Mutating a nanobody against a Hyphomicrobiales aldolase

The target, an aldolase from Hyphomicrobiales (possibly just one domain of it): MSTFDKREDTFEKTFVHEEELQFRAEARRNKLLGLWAAEKLGKSPEQARIYANDLVAAETAANASQIVLERVIKDFQAAGVDQSEHQVRRMMDELLATATAEIKAGK

The starting binder, a 115-residue nanobody: EVQLVESGGGLVQTGDSLRLSCAASGSTENILIMAWFRQAPGKQRELVARVAIKGGTRYADFAKVRFTISRDTAKQTVYLQMSSLRPEDTAVYYCAVIQDDALYWGQGTQVTVSS

The predicted pose of the binder on its target:
Amino acid sequence: MSTFDKREDTFEKTFVHEEELQFRAEARRNKLLGLWAAEKLGKSPEQARIYANDLVAAETAANASQIVLERVIKDFQAAGVDQSEHQVRRMMDELLATATAEIKAGK
Amino acid sequence: EVQLVESGGGLVQTGDSLRLSCAASGSTENILIMAWFRQAPGKQRELVARVAIKGGTRYADFAKVRFTISRDTAKQTVYLQMSSLRPEDTAVYYCAVIQDDALYWGQGTQVTVSS
Repeated sequence: MSTFDKREDTFEKTFVHEEELQFRAEARRNKLLGLWAAEKLGKSPEQARIYANDLVAAETAANASQIVLERVIKDFQAAGVDQSEHQVRRMMDELLATATAEIKAGK
Repeated sequence: EVQLVESGGGLVQTGDSLRLSCAASGSTENILIMAWFRQAPGKQRELVARVAIKGGTRYADFAKVRFTISRDTAKQTVYLQMSSLRPEDTAVYYCAVIQDDALYWGQGTQVTVSS
């Protein structure tokens, strides 16, 4: 980016700290979860992107991860997808670790 | 690319109120979360509050009672209403957004609370 080249300035000036890391990782985790869930729901690639963005945008005040979990469970139950709450919660944990690792690696 | 411009900072006295604004412009499609962070001298940047595009809000513990985040969807603008300000609220306040899955920052606005 020429005048506001975030690539160079962001890379050189970005310091990953606990609260910024958590904010970015949670958003990415929800995006990744939404893409995974949309595949299980049989959505097209464009619909999967929309579904994932809706999960990122669905955070609430009290327990954002619980609200996202409950929405995915509700959608799976409505569609007859054979995934338990335990399985979805496990996937969320794994994707948070994945998102955190990606952010620490500069992605 | 999205551009974020904060305004409303300044020098105020203990007990005062102040309203910060952050206007998003440029490429504003798929802004999913808007947030305020702050960084006091010698400290790490910390989350103050965030609001999801569907209206869900979340606050840091220190902000739950005294601060209110809100947004104007028509103007792509997020606000932070701060009341009962204390010297420990002195910091640079940064607007942040999640657009798609990327994080973008404003330049920050200084808030200074004197005794």

The site is mostly helical. It spans the target's H17 to K31, including nonpolar F23 and A27, and R49 to A64, including V56, E59 and T60. Charged residues dot both stretches. The nanobody meets it with all three CDR loops and part of its framework. Numbering runs sequentially along each chain rather than by an antibody scheme.

Every structure and binding effect described here is computed, not measured. Each design is built on, and compared with, the best one so far, called the baseline.

1. Is the I33E/T57V variant a poorer binder than the baseline? Yes, it is predicted to be far poorer. In CDR1, I33 rests against the target's F23 and V56. Glutamate keeps the F23 contact, loses V56 and sits near the target's E59, where like charges probably repel. Binder position 57 stays peripheral with either side chain.

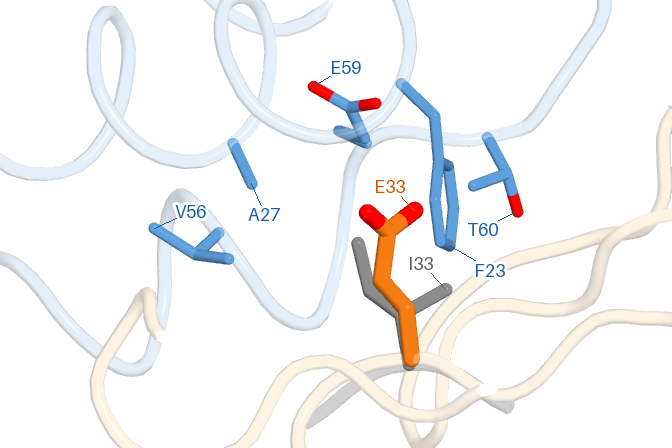
I33E among target F23, V56 and E59, with the old side chain gray, the new one orange and target residues blue. In every panel, a dashed line is a polar contact in that particular model; the description keeps to bonds found in a majority of the models.

2. Could A35Y cost the binder some of its grip? Yes, the predicted grip loosens sharply. The small methyl of A35 in CDR1 lies against the target's F23, and with tyrosine there the binder cannot be placed reliably. There is probably no room for a second ring.

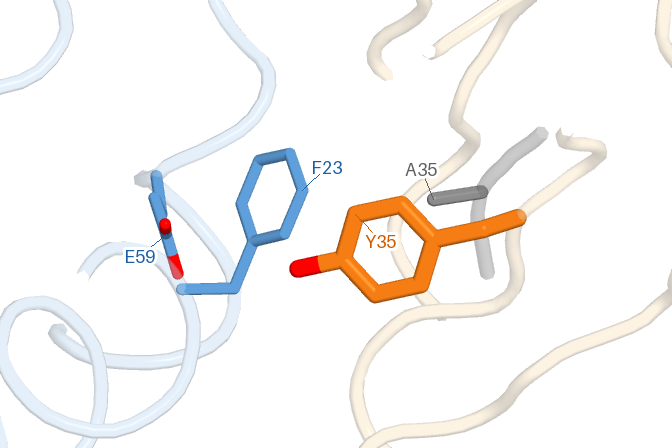
A35Y beside target F23 and E59.

3. Is binding impaired by L32R/R50A/G56L? Yes, severely, in the prediction. Binder L32 touches the target's N53, V56 and A57, R50 touches its F23 and forms salt bridges with E26 and E59, and G56 skirts its T60. The variant has no dependable bound structure, so the mutations cannot be judged separately.

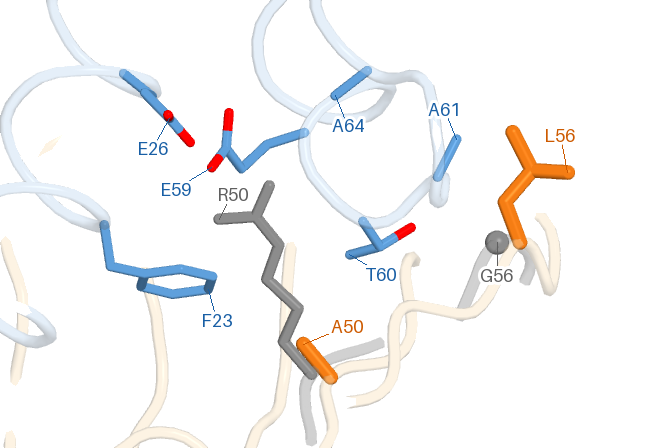
R50A and G56L near target F23, E26, E59 and T60.

4. Does R50S/K54N make a poorer binder? No, it is predicted to make a better one. These CDR2 mutations give up salt bridges to the target's E26, E59 and D54. Binder S50 still touches target F23, while I33 gains contact with target E59 and T60, and A52 with T60. Shorter side chains may let the surfaces settle closer, though neither mutation is tested alone. Both enter the baseline.

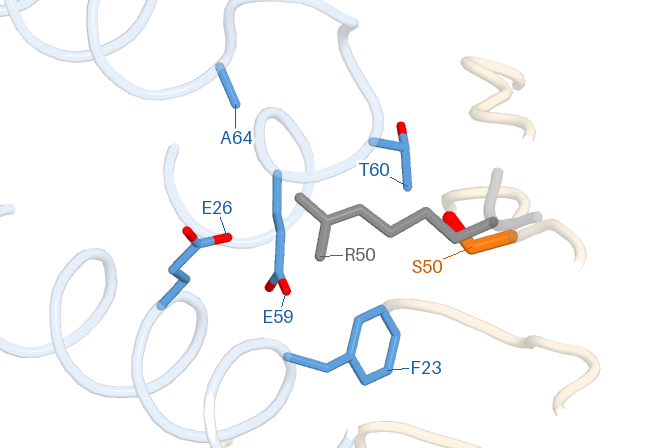
R50S with target F23, E26, E59 and T60.

5. Could I33N weaken the binder's hold? Yes, the modelled hold is much weaker. Binder I33 now nestles among the target's F23, V56, E59 and T60. Asparagine trades all that for a hydrogen bond to the V56 backbone, apparently poor compensation for lost nonpolar contact.

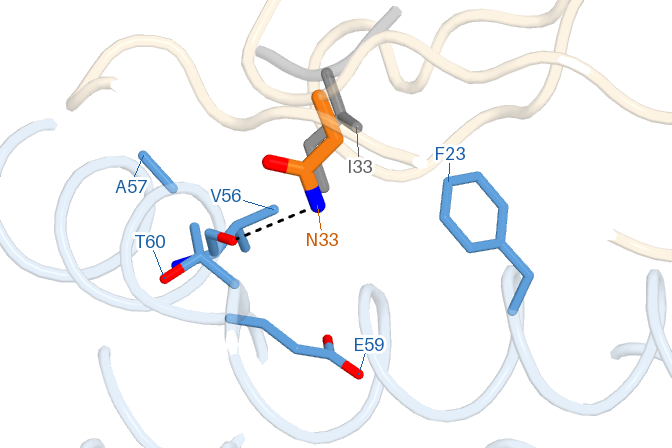
I33N amid target F23, V56, E59 and T60.

6. Does binding suffer with S50N/T57G? Yes, predicted binding drops steeply. Binder N50 touches the target's F23 as serine does, and G57 loses only a glancing contact with target T60. The contacts do not explain so large a drop.

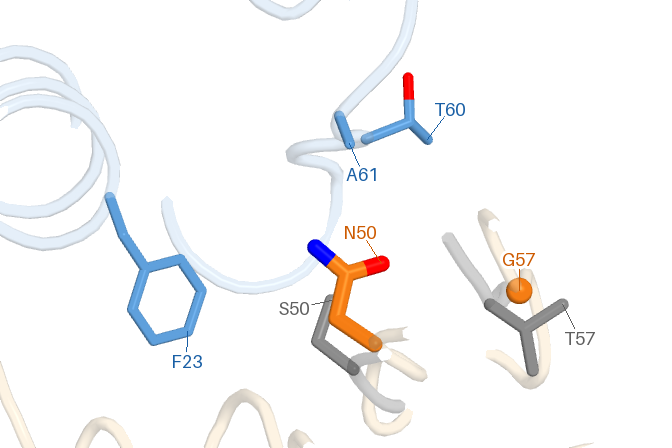
S50N and T57G near target F23, T60 and A61.

7. Is the S50L/G56L/D101H variant a poorer binder than the baseline? Yes, it is computed to be much poorer. In the baseline, S50 touches target F23, the G56 backbone hydrogen-bonds to target T60, and D101 in CDR3 pairs with target R28. The variant's placement is too uncertain to show which of these suffers.

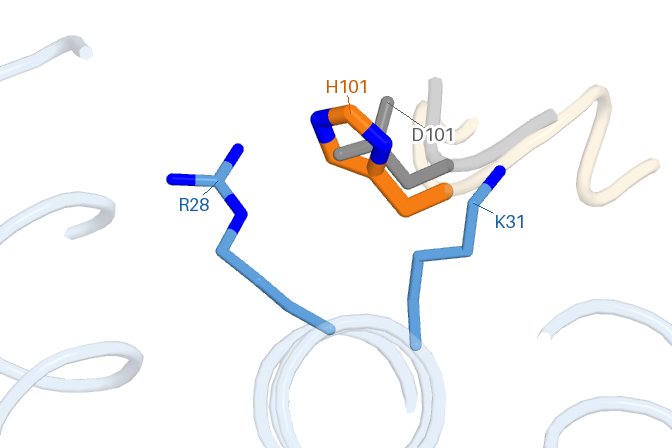
D101H beside target R28 and K31.

8. Could S50L/D101Y cost the binder some grip? Yes, a great deal of its predicted grip. Binder Y101 lies along the target's R28 and K31 but loses the salt bridge. Binder L50 meets target T60 instead of F23, A35 also leaves F23, and I33 leaves T60. This suggests a disturbed fit around the target's ring, without singling out either mutation.

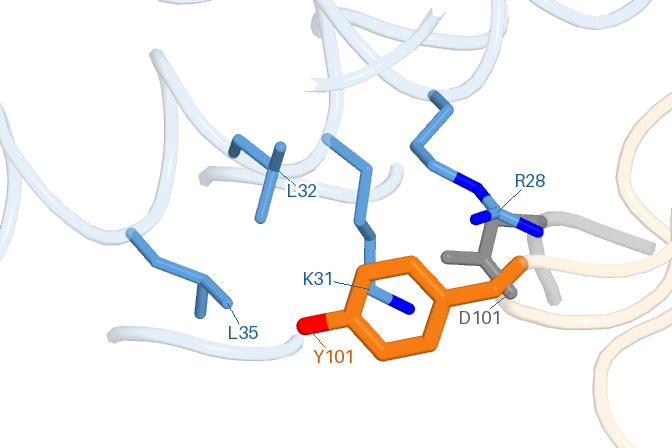
D101Y with target R28, K31, L32 and L35.

9. Is binding impaired by N54D/G56V/L103I? Yes, it is expected to be badly impaired. The mutations affect a marginal contact with target A57, the residue bonded to target T60, and a CDR3 leucine lying on target F23 and R24. No trustworthy complex emerges, so the cause stays open.

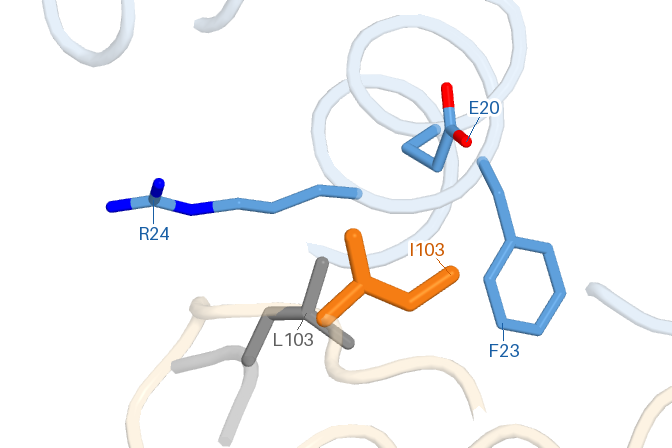
L103I next to target E20, F23 and R24.

10. Does A52R/R58L give a poorer binder? Yes, a poorer one by prediction. Binder R52 keeps alanine's contacts with the target's A57 and T60, adds E59 and hydrogen-bonds to the backbone of target A58. However, binder L58 loses the salt bridge to target E26, and I33 parts from target V56, E59 and T60. The new contacts seem to come at the expense of more useful ones.

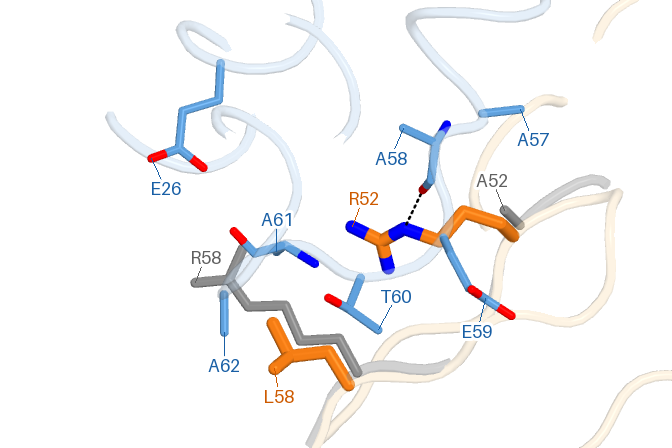
A52R and R58L with target E26 and A57 to A62.

11. Could A35L/A102P loosen the grip? Yes, the computed grip loosens. Binder L35 still touches the target's F23, but F37 loses that ring and I98 loses target A27. The larger side chain may hold its neighbours away, although proline could also reshape CDR3, where binder A102 only grazes target R24.

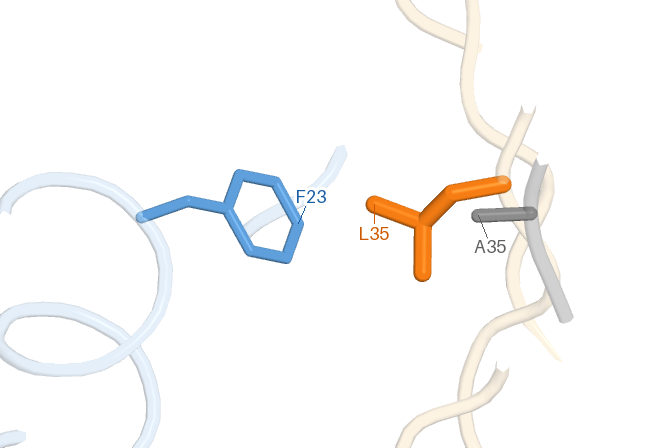
A35L against target F23.

12. Is binding harmed by I33V/V51R/L103P? Yes, predicted binding falls heavily, and the binder's position becomes unclear. Binder I33 and L103 both touch the target's F23, whereas V51 only brushes its T60. Shrinking the first two plausibly removes nonpolar contact, but the arginine may contribute too.

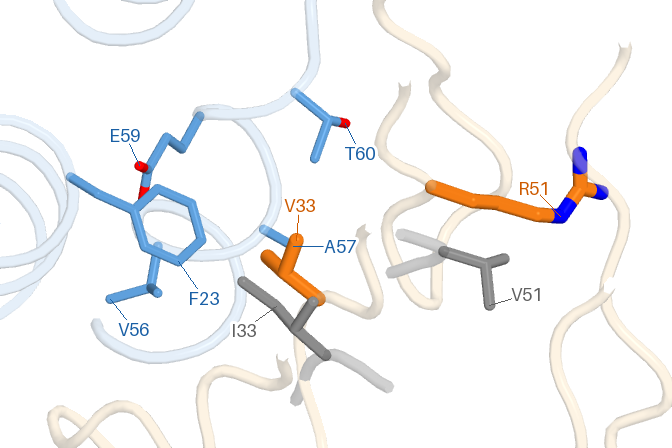
I33V and V51R near target F23, V56 and T60.

13. Is the I33P/I98L/D100N variant a poorer binder than the baseline? Yes, far poorer as modelled, with no reliable bound arrangement. Binder I33 and I98 both lie against the target's F23, I98 also meets its A27, and D100 is at the fringe near its K31. Reshaping both isoleucines may spoil the fit, though no mutation is isolated.

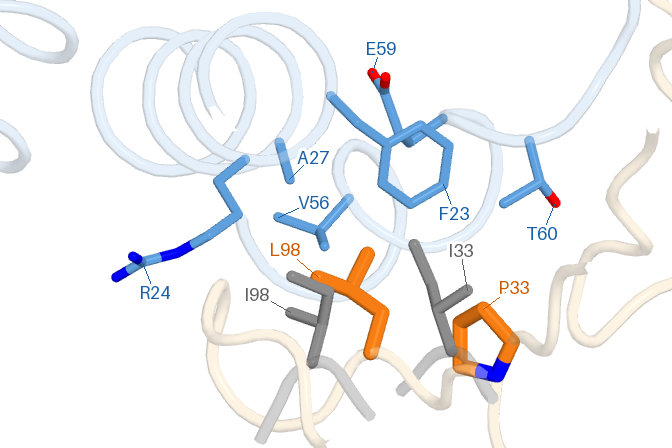
I98L and I33P around target F23, A27 and V56.

14. Could L103F cost the binder some of its grip? No, the predicted grip tightens. Phenylalanine keeps leucine's contacts with the target's F23 and R24 and extends to E20, while framework L47 also reaches target F23. The broad ring probably covers this helix face more fully, outweighing the lost salt bridge between binder D101 and target R28. L103F joins the baseline.

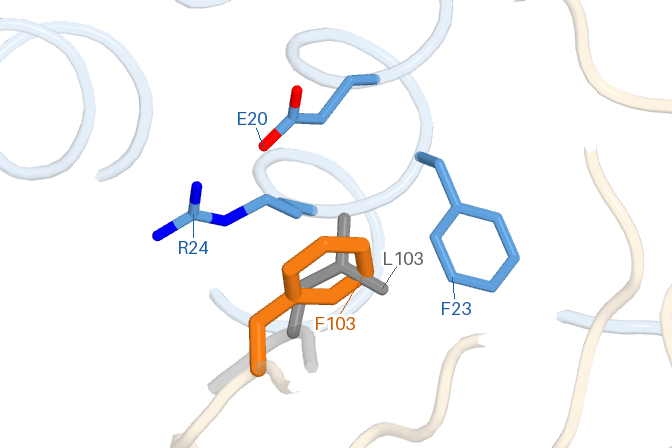
L103F against target E20, F23 and R24.

15. Is binding impaired by G56N/D101G? Yes, the prediction has it impaired. Binder N56 preserves the backbone hydrogen bond to target T60, but G101 loses the one that D101 makes to target R28. That loss, or a floppier CDR3, may be responsible, though the asparagine cannot be ruled out.

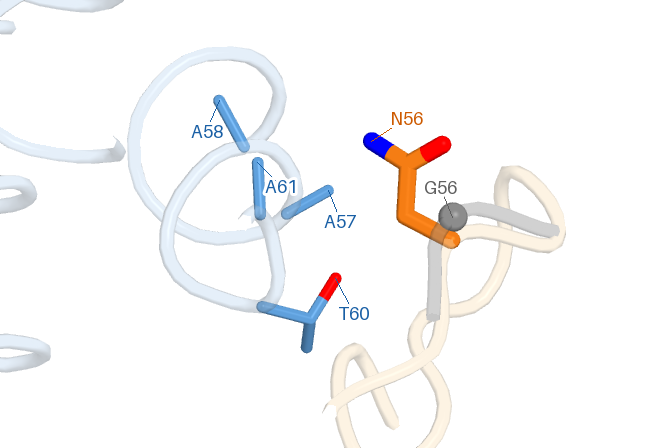
G56N near target A57, T60 and A61.

16. Does A35I/R58V/I98M make a poorer binder? Yes, it is expected to be much poorer. Binder V58 cannot keep arginine's salt bridges to the target's E26 and E59. Binder I35 touches target F23, but M98 and F37 both lose it. As with leucine and tyrosine, added bulk at position 35 accompanies a decline, though the other mutations may share the cost.

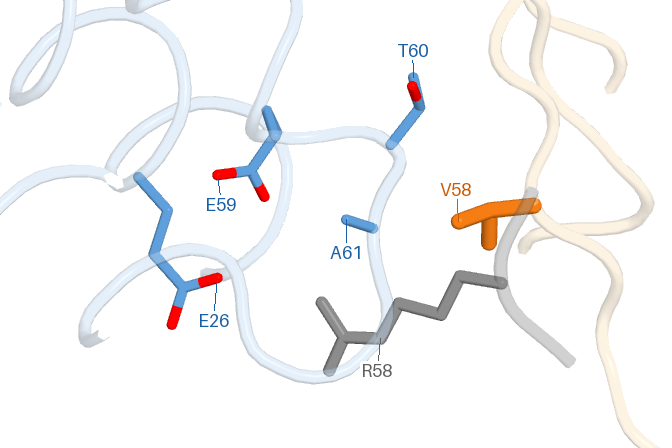
R58V with target E26, E59, T60 and A61.

17. Could N30D/A52G/G56P weaken the hold? No, the modelled hold strengthens. In CDR1, the previously peripheral position 30 now forms a salt bridge with the target's R49. Binder G52 gains a backbone hydrogen bond to target T60, and P56 retains its own while adding contact with target A61. Glycine may allow a closer approach and proline may stiffen CDR2, but their shares are unknown. All three enter the baseline.

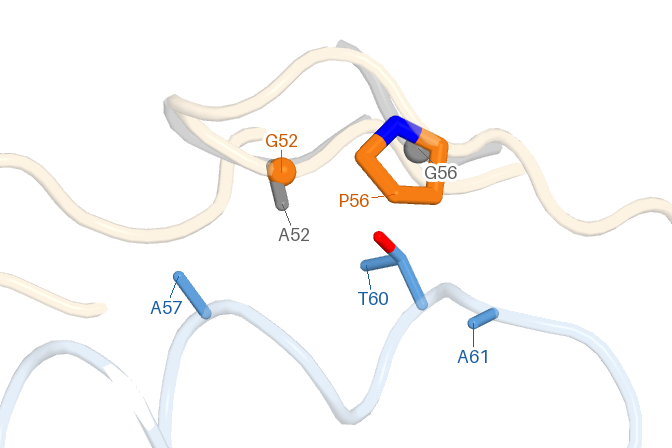
A52G and G56P beside target A57, T60 and A61.

18. Does binding suffer with R58S/D101W/F103Y? No, predicted binding is about the same. Binder S58 loses the salt bridge to target E59 but stays against T60. Binder W101 spreads over the target's R28, K31, L32 and L35, and Y103 adds a hydrogen bond to target E20. Gains and losses may cancel, and the baseline is unchanged.

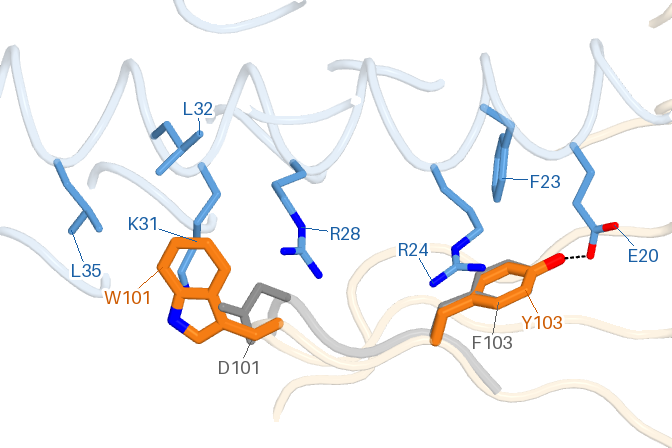
F103Y and D101W with target E20, F23, R24, R28, K31, L32 and L35.

The best design overall is design 17, which carries N30D/R50S/A52G/K54N/G56P/L103F. It is predicted to bind far better than the starting nanobody, and its interface is modelled with confidence.

Its sequence: EVQLVESGGGLVQTGDSLRLSCAASGSTEDILIMAWFRQAPGKQRELVASVGINGPTRYADFAKVRFTISRDTAKQTVYLQMSSLRPEDTAVYYCAVIQDDAFYWGQGTQVTVSS

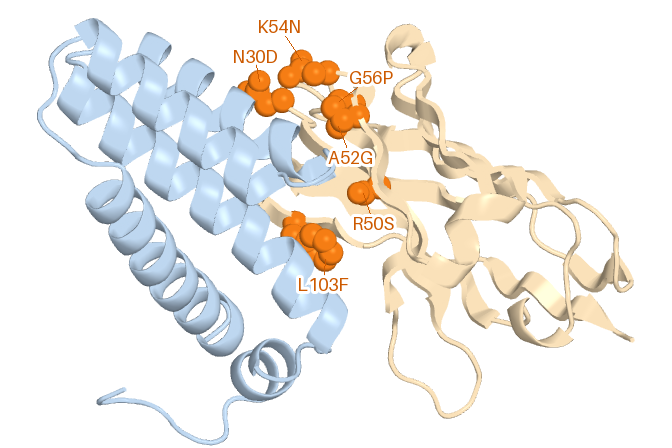
The whole final complex, with the target pale blue, the binder pale orange and side chains that differ from the start as orange spheres.

The predictions favor a snug, largely nonpolar shell around the target's F23, built from binder I33, A35, F37, L47, S50, I98 and F103. Single mutations give the firmest guidance: isoleucine over asparagine at 33, alanine over tyrosine at 35, and phenylalanine over leucine at 103.

Along the target's T60 and A61, they favor a close-fitting CDR2 with serine at 50, glycine at 52 and proline at 56, the last two bonding through their backbones. At the edges, binder D30 and D100 pair with target R49 and K31, and binder R58 with target E59. These choices rest on combined mutations or the final structure, so they are less certain.

The predictions argue against polar or acidic residues at binder position 33 and extra bulk at 35. They also argue against keeping a salt bridge for its own sake, since designs here improve while giving some up, apparently in exchange for a closer fit.